# Side-chain requirements for a minibinder against a Deferribacterales repressor

This site on a transcriptional repressor from Deferribacterales mixes nonpolar side chains with hydroxyl groups, exposed backbone and charges of both signs. A binder must cover the nonpolar surface while supplying partners for the polar groups around it. All structures and binding outcomes here come from computational prediction, not measurement.

Target sequence: MNFEESLRSKNLKVTPQRMLLLSEIRGKGHVCIDELHKLVKAVSPSVSLATIYKNVNLLVEEGLLKEIPIEGAKPVYEINVGDHVHYVCSKCGYVEDLETDSYELKKFFYEKYGKYVDSVGVMIKGTCRSCSGMNS

Starting 74-residue binder: SRKFRRRAYKYKDLLNEIDDEKEFERNLREAEEDLREYIERLKEQGSSEVEELEKFADEIIREIKESFRRRQSQ

Here is the predicted structure of the unmutated complex.
């Protein structure tokens, strides 16, 4: 993904801070604000939590990031690349993205309930292979 | 206005976790500036909610400051 092009397409200034934020989130896949702050401070020691928070919220509002709520925990953030199913291990908190055919899901809700669906987000809770002992 | 209120509540959650006075003051100032800039944009767009949102922001900032003061006295 070309972050400069994505920022410009949303009429957002291309700044070193925004480029760093996007790069760290892409590298981690899913990251909370506190972890993101630690990662950015390793490169830019003076950065505040409020500055991180301001930029993350702006990027979510403009559709470059997605906020993923986690029950009982702080939300995590990811690069917005479209519809995904998130698998969360209820034992260790491991998060995995699963590919899905969102067309069939959107079609189902339109046909059954008459609902036009712009996007679909699904959270599946389970027990990962490590926590279930199936990797032994 | 829904986006503004959500942003203000998220700042409250963030600032309520800061116990260091210097860090609190720095982050509080930045949060106030961000909320003020948001209000100015709403004024330029002719929003009828500006006065209500200003009062809401003042209340949230007051709550943030009071919570910090209580934490410092414990």
């Amino acid at each position: 993904m070309n972050f400069e092009e994505s920022l410009r397409s949303k009429n957002l200034k291309v700044t070193p801070q925004r480029m760093l934020l996007l790069s760290e989130i892409r590298g981690k896949g899913h990251v909370c604000i506190d972890e993101l702050h630690k990662l950015v401070k390793a490169v830019s020691p003076s950065v505040s939590l409020a500055t991180i928070y301001k930029n993350v919220n702006l990027l979510v509002e403009e559709g470059l990031l997605k906020e993923i709520p986690i029950e009982g925990a702080k939300p995590v953030y990811e690069i917005n690349v479209g519809d995904h199913v998130h698998y969360v291990c209820s034992k260790c908190g491991y998060v995995e993205d699963l590919e899905t055919d969102s067309y069939e899901l959107k079609k189902f809700f339109y046909e059954k309930y008459g609902k036009y669906v712009d996007s679909v987000g699904v959270m599946i809770k389970g027990t990962c292979r490590s926590c279930s002992g199936m990797n032994s | 206005s829904r986006k503004f209120r959500r942003r203000a509540y998220k700042y409250k959650d963030l600032l309520n976790e800061i116990d260091d006075e210097k860090e609190f003051e720095r982050n509080l100032r930045e949060a106030e500036e961000d909320l003020r800039e948001y209000i100015e944009r709403l004024k330029e767009q002719g929003s009828s909610e500006v006065e209500e949102l200003e009062k809401f922001a003042d209340e949230i900032i007051r709550e943030i400051k009071e919570s910090f003061r209580r934490r410092q006295s414990q």

The binder's first helix lies against target Leu49, Ala50 and Tyr53, while its second runs past target Ser48, Thr51 and Lys54. Every mutation is in the binder, and each variant is compared with the parent sequence, the best design up to that point.

## 1. Arg7Ala

Arg7Ala, in helix 1, is expected to leave binding about unchanged. Arginine forms a salt bridge with target Glu61, whereas alanine only grazes target Tyr53. Binder Arg6 also loses its bridge to target Glu67, so these ion pairs appear dispensable here. The parent sequence stays.

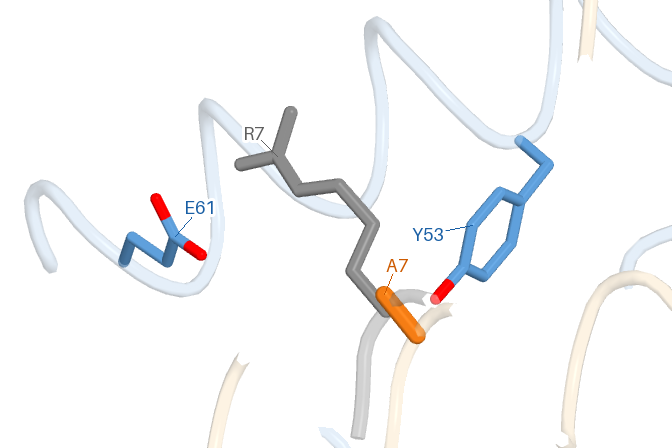
Arg7Ala beside target Tyr53 and Glu61, with the old side chain gray, the new one orange and target residues blue. Only one of the repeated predictions is pictured each time, with dashes for its possible hydrogen bonds; only those that persist from model to model count as bonds in the text.

## 2. Lys10Arg

Lys10Arg, also in helix 1, is expected to help. Lysine rests on target Tyr53 and pairs with Glu67; arginine lacks that bridge in this model but lies against both Tyr53 and Pro75. Binder Leu14 also gains contact with target Ile33. The flat guanidinium group may cover these rings better than an amine can. This variant becomes the parent sequence.

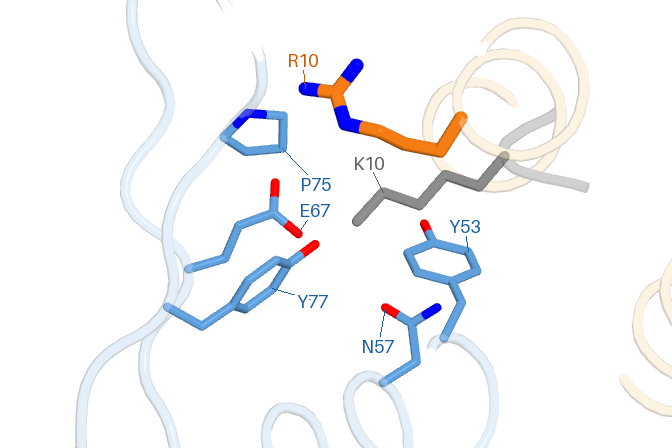
Lys10Arg with target Tyr53, Asn57, Glu67, Pro75 and Tyr77.

## 3. Leu14Ala

In helix 1, Leu14Ala is expected to hurt greatly. Leucine nestles among target Ile33, Leu49 and Tyr53, and with alanine the binder has no reliable predicted placement. A methyl group is probably too small to fill this hydrophobic patch, and leucine is retained.

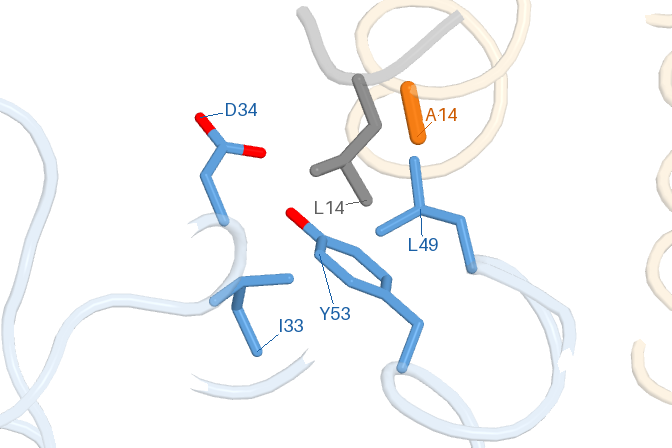
Leu14Ala with target Ile33, Asp34, Leu49 and Tyr53.

## 4. Leu14Lys

Leu14Lys is expected to hurt severely as well, leaving the binding arrangement uncertain. Lysine has ample length, but it is unbranched and brings a charge to the patch formed by target Ile33, Leu49 and Tyr53. The position seems to need nonpolar character as well as size, and the mutation is dropped.

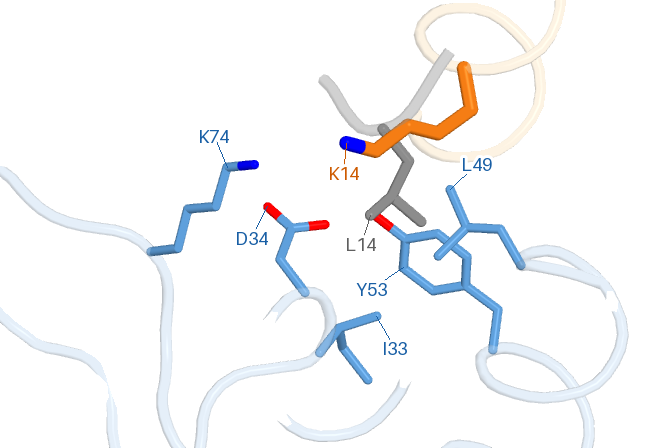
Leu14Lys with target Ile33, Asp34, Leu49, Tyr53 and Lys74.

## 5. Arg26Leu

Arg26Leu, in helix 2, is expected to hurt. Arginine lies against target Ser48 and hydrogen-bonds to the backbone of Ser46 in the same loop. Leucine preserves the packing but has no side-chain donor, which plausibly accounts for the loss. Arginine stays.

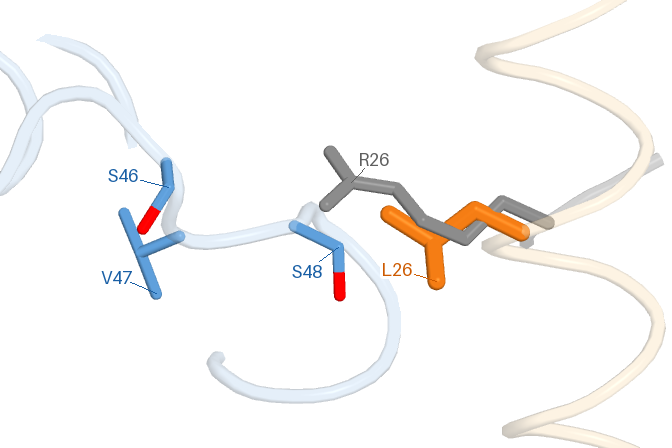
Arg26Leu with target Ser46, Val47 and Ser48.

## 6. Arg26His

The expectation for Arg26His is that it hurts. No dependable complex emerges, so the histidine's contacts are unknown. It can donate a hydrogen bond, but may be too short to reach the target Ser46 backbone as arginine does. The parent sequence is unchanged.

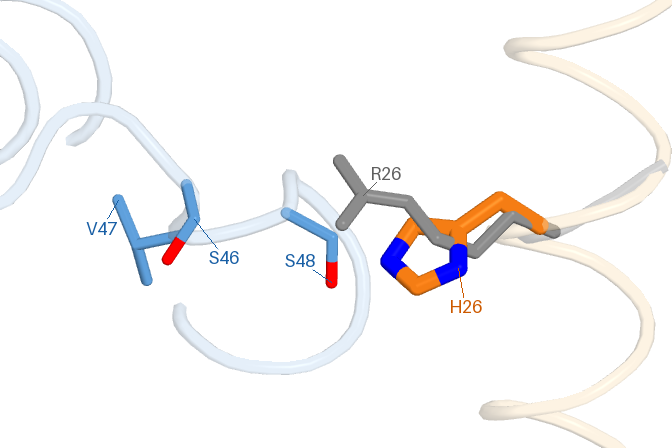
Arg26His with target Ser46, Val47 and Ser48.

## 7. Tyr38Arg

Further along helix 2, Tyr38Arg is expected to help. Tyrosine makes no persistent contact with the target, while arginine forms a salt bridge with target Glu61. A long, positive side chain apparently brings an idle position into the interface. The mutation is carried into the parent sequence.

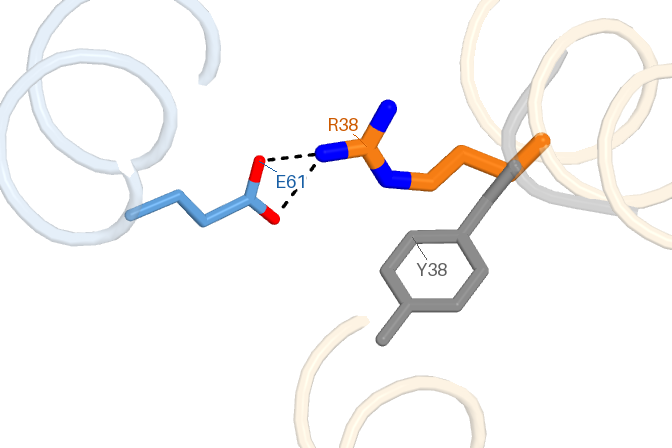
Tyr38Arg with target Glu61.

## 8. Lys3Arg

Little change in binding is expected from Lys3Arg, near the start of helix 1. Lysine has no lasting target contact, and arginine merely brushes target Glu61, while binder Arg7 loses its packing against target Tyr53. The charge is conserved and no firm interaction is added. Lysine remains.

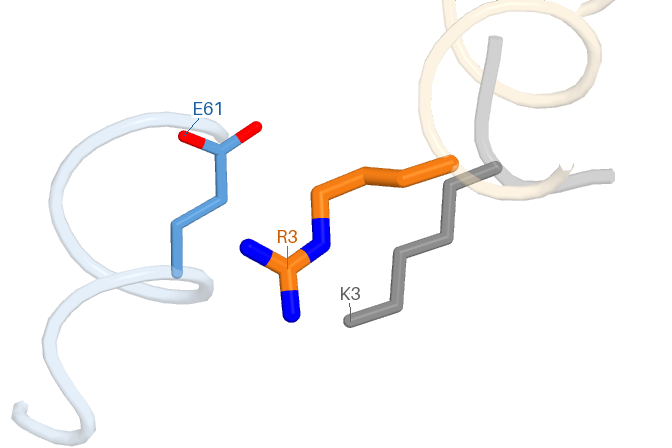
Lys3Arg with target Glu61.

## 9. Arg26His

Arg26His, now in the parent sequence containing Arg38, is expected to hurt greatly. Histidine makes only glancing contact with target Ser48, and the hydrogen bond to the Ser46 backbone is gone. This supports the inference that the position needs a donor with long reach. Arg26 is kept.

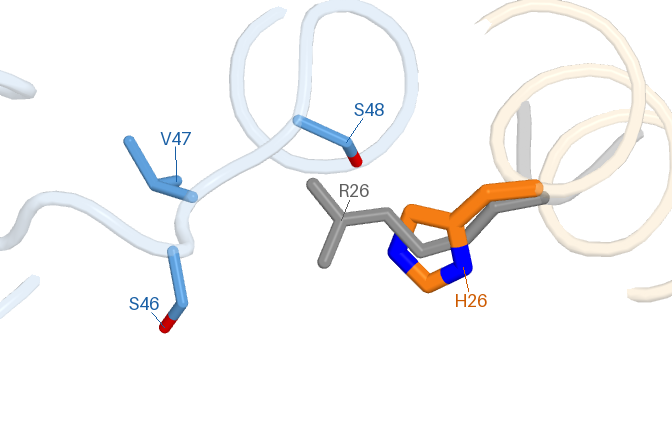
Arg26His beside target Ser46, Val47 and Ser48.

## 10. Ser48Pro

Ser48Pro, in a binder loop, is expected to be roughly neutral. Neither residue holds a contact with the target. Proline restricts the backbone, but this loop seems to accept it without consequence for the interface. The variant is not adopted.

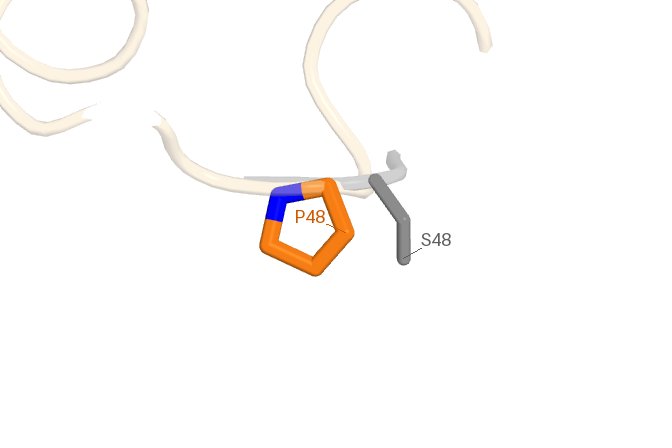
Ser48Pro in the binder, with no target residue near enough to be drawn.

## 11. Arg38Leu

Arg38Leu is expected to hurt. It removes the salt bridge from helix 2 to target Glu61, and leucine finds no stable contact in its place. Both leucine and tyrosine fare worse than arginine here, which points to charge pairing as the useful feature. Arg38 stays.

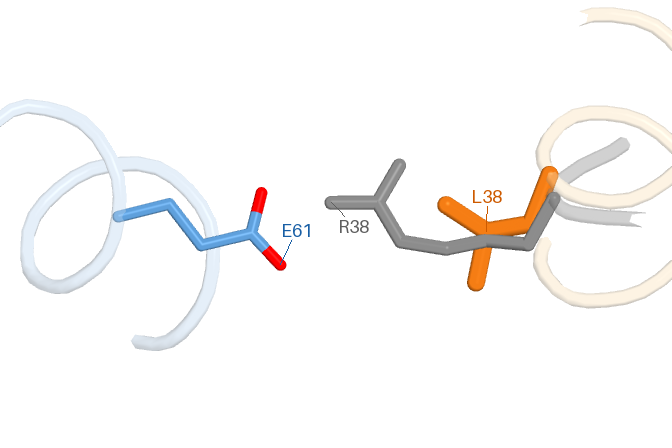
Arg38Leu with target Glu61.

## 12. Arg7Thr and Glu49Asp

Together, Arg7Thr in helix 1 and Glu49Asp in a binder loop are expected to help greatly. Arg7 lies against target Tyr53 and Asn57 and pairs with Glu61; threonine trades these contacts for a hydrogen bond to Asn57. Binder Glu30 also gains packing against target Ala50. Binder position 49 has no sustained target contact with either acid.

A compact polar residue may let the helices settle more closely, but the paired change does not show which mutation is responsible. Both enter the parent sequence.

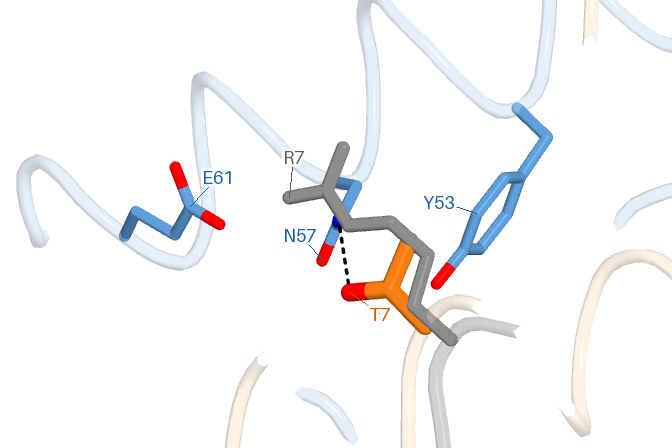
Arg7Thr with target Tyr53, Asn57 and Glu61.

## 13. Glu17Phe and Glu30Gln

Glu17Phe in helix 1, combined with Glu30Gln in helix 2, is expected to hurt severely. In the parent sequence, Glu17 only skims target Lys74, whereas Glu30 rests on target Ala50 and hydrogen-bonds to Ser48 and Thr51, including the Thr51 backbone. The variant cannot be placed with confidence. Replacing the carboxylate with an amide could disturb those bonds, or phenylalanine could be too bulky; the effects cannot be separated. Neither mutation is kept.

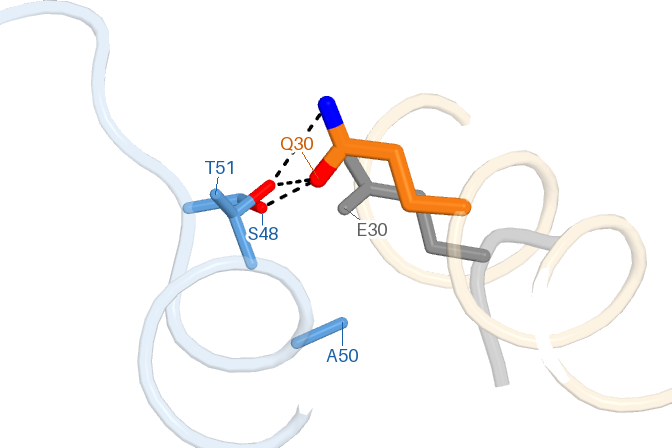
Glu30Gln with target Ser48, Ala50 and Thr51.

## 14. Ile18Thr

Ile18Thr, in the loop after helix 1, is expected to hurt substantially. Isoleucine presses against target Leu49, and with threonine the model finds no convincing binding arrangement. Both are beta-branched, so the smaller size and polar hydroxyl are the likely liabilities beside a leucine. Isoleucine is retained.

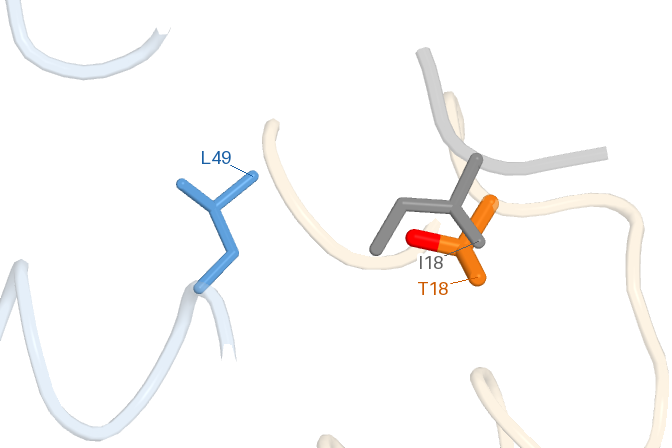
Ile18Thr with target Leu49.

## 15. Arg10Leu

Arg10Leu is expected to hurt greatly. In the current parent sequence, this helix 1 arginine covers target Tyr53 and Pro75 and also forms a salt bridge with Glu67. With leucine, the binder's position becomes uncertain. Hydrophobicity alone seems a poor substitute for reach, a flat end group and positive charge, so arginine stays.

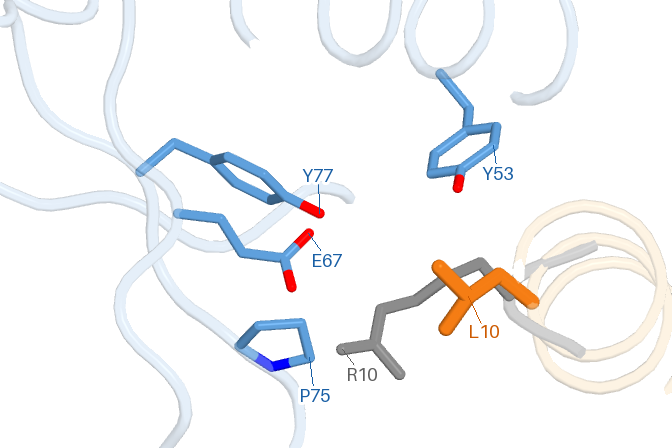
Arg10Leu with target Tyr53, Glu67, Pro75 and Tyr77.

## 16. Thr7Phe

Thr7Phe is expected to hurt badly. Phenylalanine exchanges the hydrogen bond to target Asn57 for packing against Tyr53 and Asn57. Elsewhere, binder Arg6 loses its bridge to target Glu67, and binder Glu30 no longer rests on target Ala50. The rigid ring may gain local contact by displacing the rest of the interface. The variant is set aside.

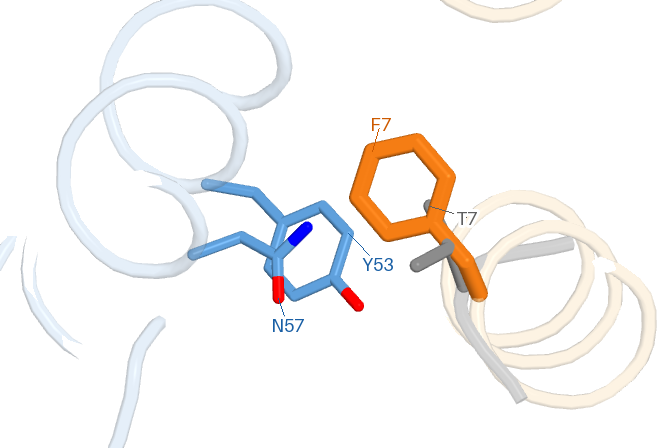
Thr7Phe with target Tyr53 and Asn57.

## 17. Thr7Lys

Thr7Lys is expected to make little difference. Lysine gives up the hydrogen bond to target Asn57 and only grazes that residue and Tyr53. Binder Glu30 loses its contacts with target Ala50 and the Thr51 backbone. These losses do not explain the neutral result, but they suggest that threonine's hydrogen bond is not essential. A flexible chain may bend aside where a ring cannot. Threonine remains.

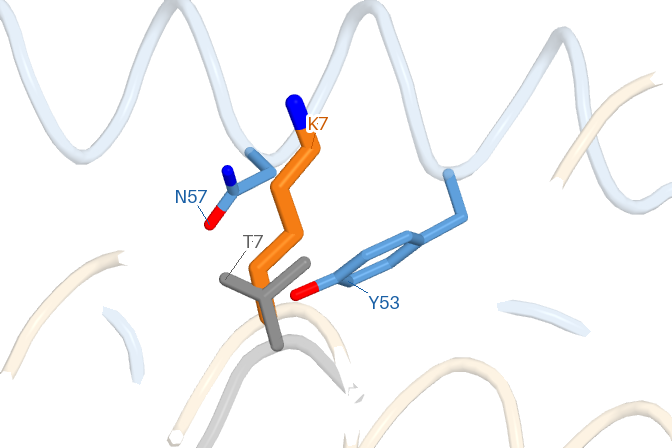
Thr7Lys with target Tyr53 and Asn57.

## 18. Glu44Ala and Gln45Ala

Glu44Ala and Gln45Ala, at the end of helix 2, are together expected to have no appreciable effect. Neither position engages the target before or after mutation. Alanine suits a helix, and the removed polar groups have no target partners to lose. The parent sequence stands.

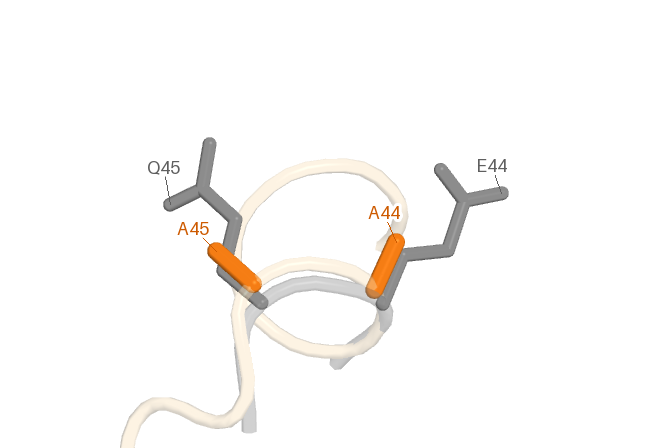
Glu44Ala and Gln45Ala, with no target residue near enough to be drawn.

## 19. Leu14Ala

In the present parent sequence, Leu14Ala is again expected to hurt greatly. Removing the leucine that contacts target Ile33, Leu49 and Tyr53 leaves no reliable model of the complex. The mutations adopted since the earlier test apparently cannot compensate, and leucine is kept.

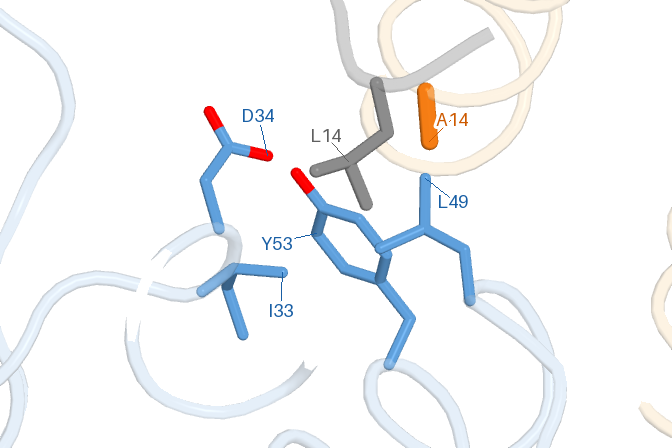
Leu14Ala beside target Ile33, Asp34, Leu49 and Tyr53.

## The final design and what the target favors

The best design carries Arg7Thr, Lys10Arg, Tyr38Arg and Glu49Asp. Its interface is modelled with confidence, and it is predicted to bind far better than the starting design.

Final sequence: SRKFRRTAYRYKDLLNEIDDEKEFERNLREAEEDLRERIERLKEQGSSDVEELEKFADEIIREIKESFRRRQSQ

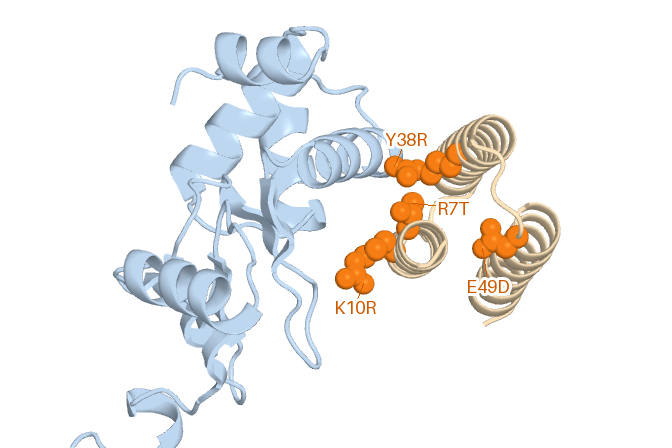
The final complex, with the target pale blue, the binder pale orange and side chains that differ from the start shown as orange spheres.

The predictions favor a hydrophobic center, with binder Leu14 on target Ile33, Leu49 and Tyr53, and binder Ile18 on target Leu49. Around it they favor arginine at three binder positions: 10, against target Tyr53, Pro75 and Glu67; 26, reaching the target Ser46 backbone; and 38, paired with target Glu61. Binder position 7, facing target Asn57, accepts threonine or flexible lysine.

Binder Glu30, hydrogen-bonded to target Ser48 and Thr51, seems prudent to keep, although it is never mutated alone. Binder Tyr11 packs against target Ala50 and Tyr53, binder Asn27 bonds to the backbone of target Leu49 and Ala50, and binder Asp34 and Glu37 meet target Lys54, but these positions are untested.

The predictions disfavor smaller or more polar residues at binder positions 14 and 18, leucine in place of any of the three arginines, histidine at 26 and a bulky aromatic ring at 7.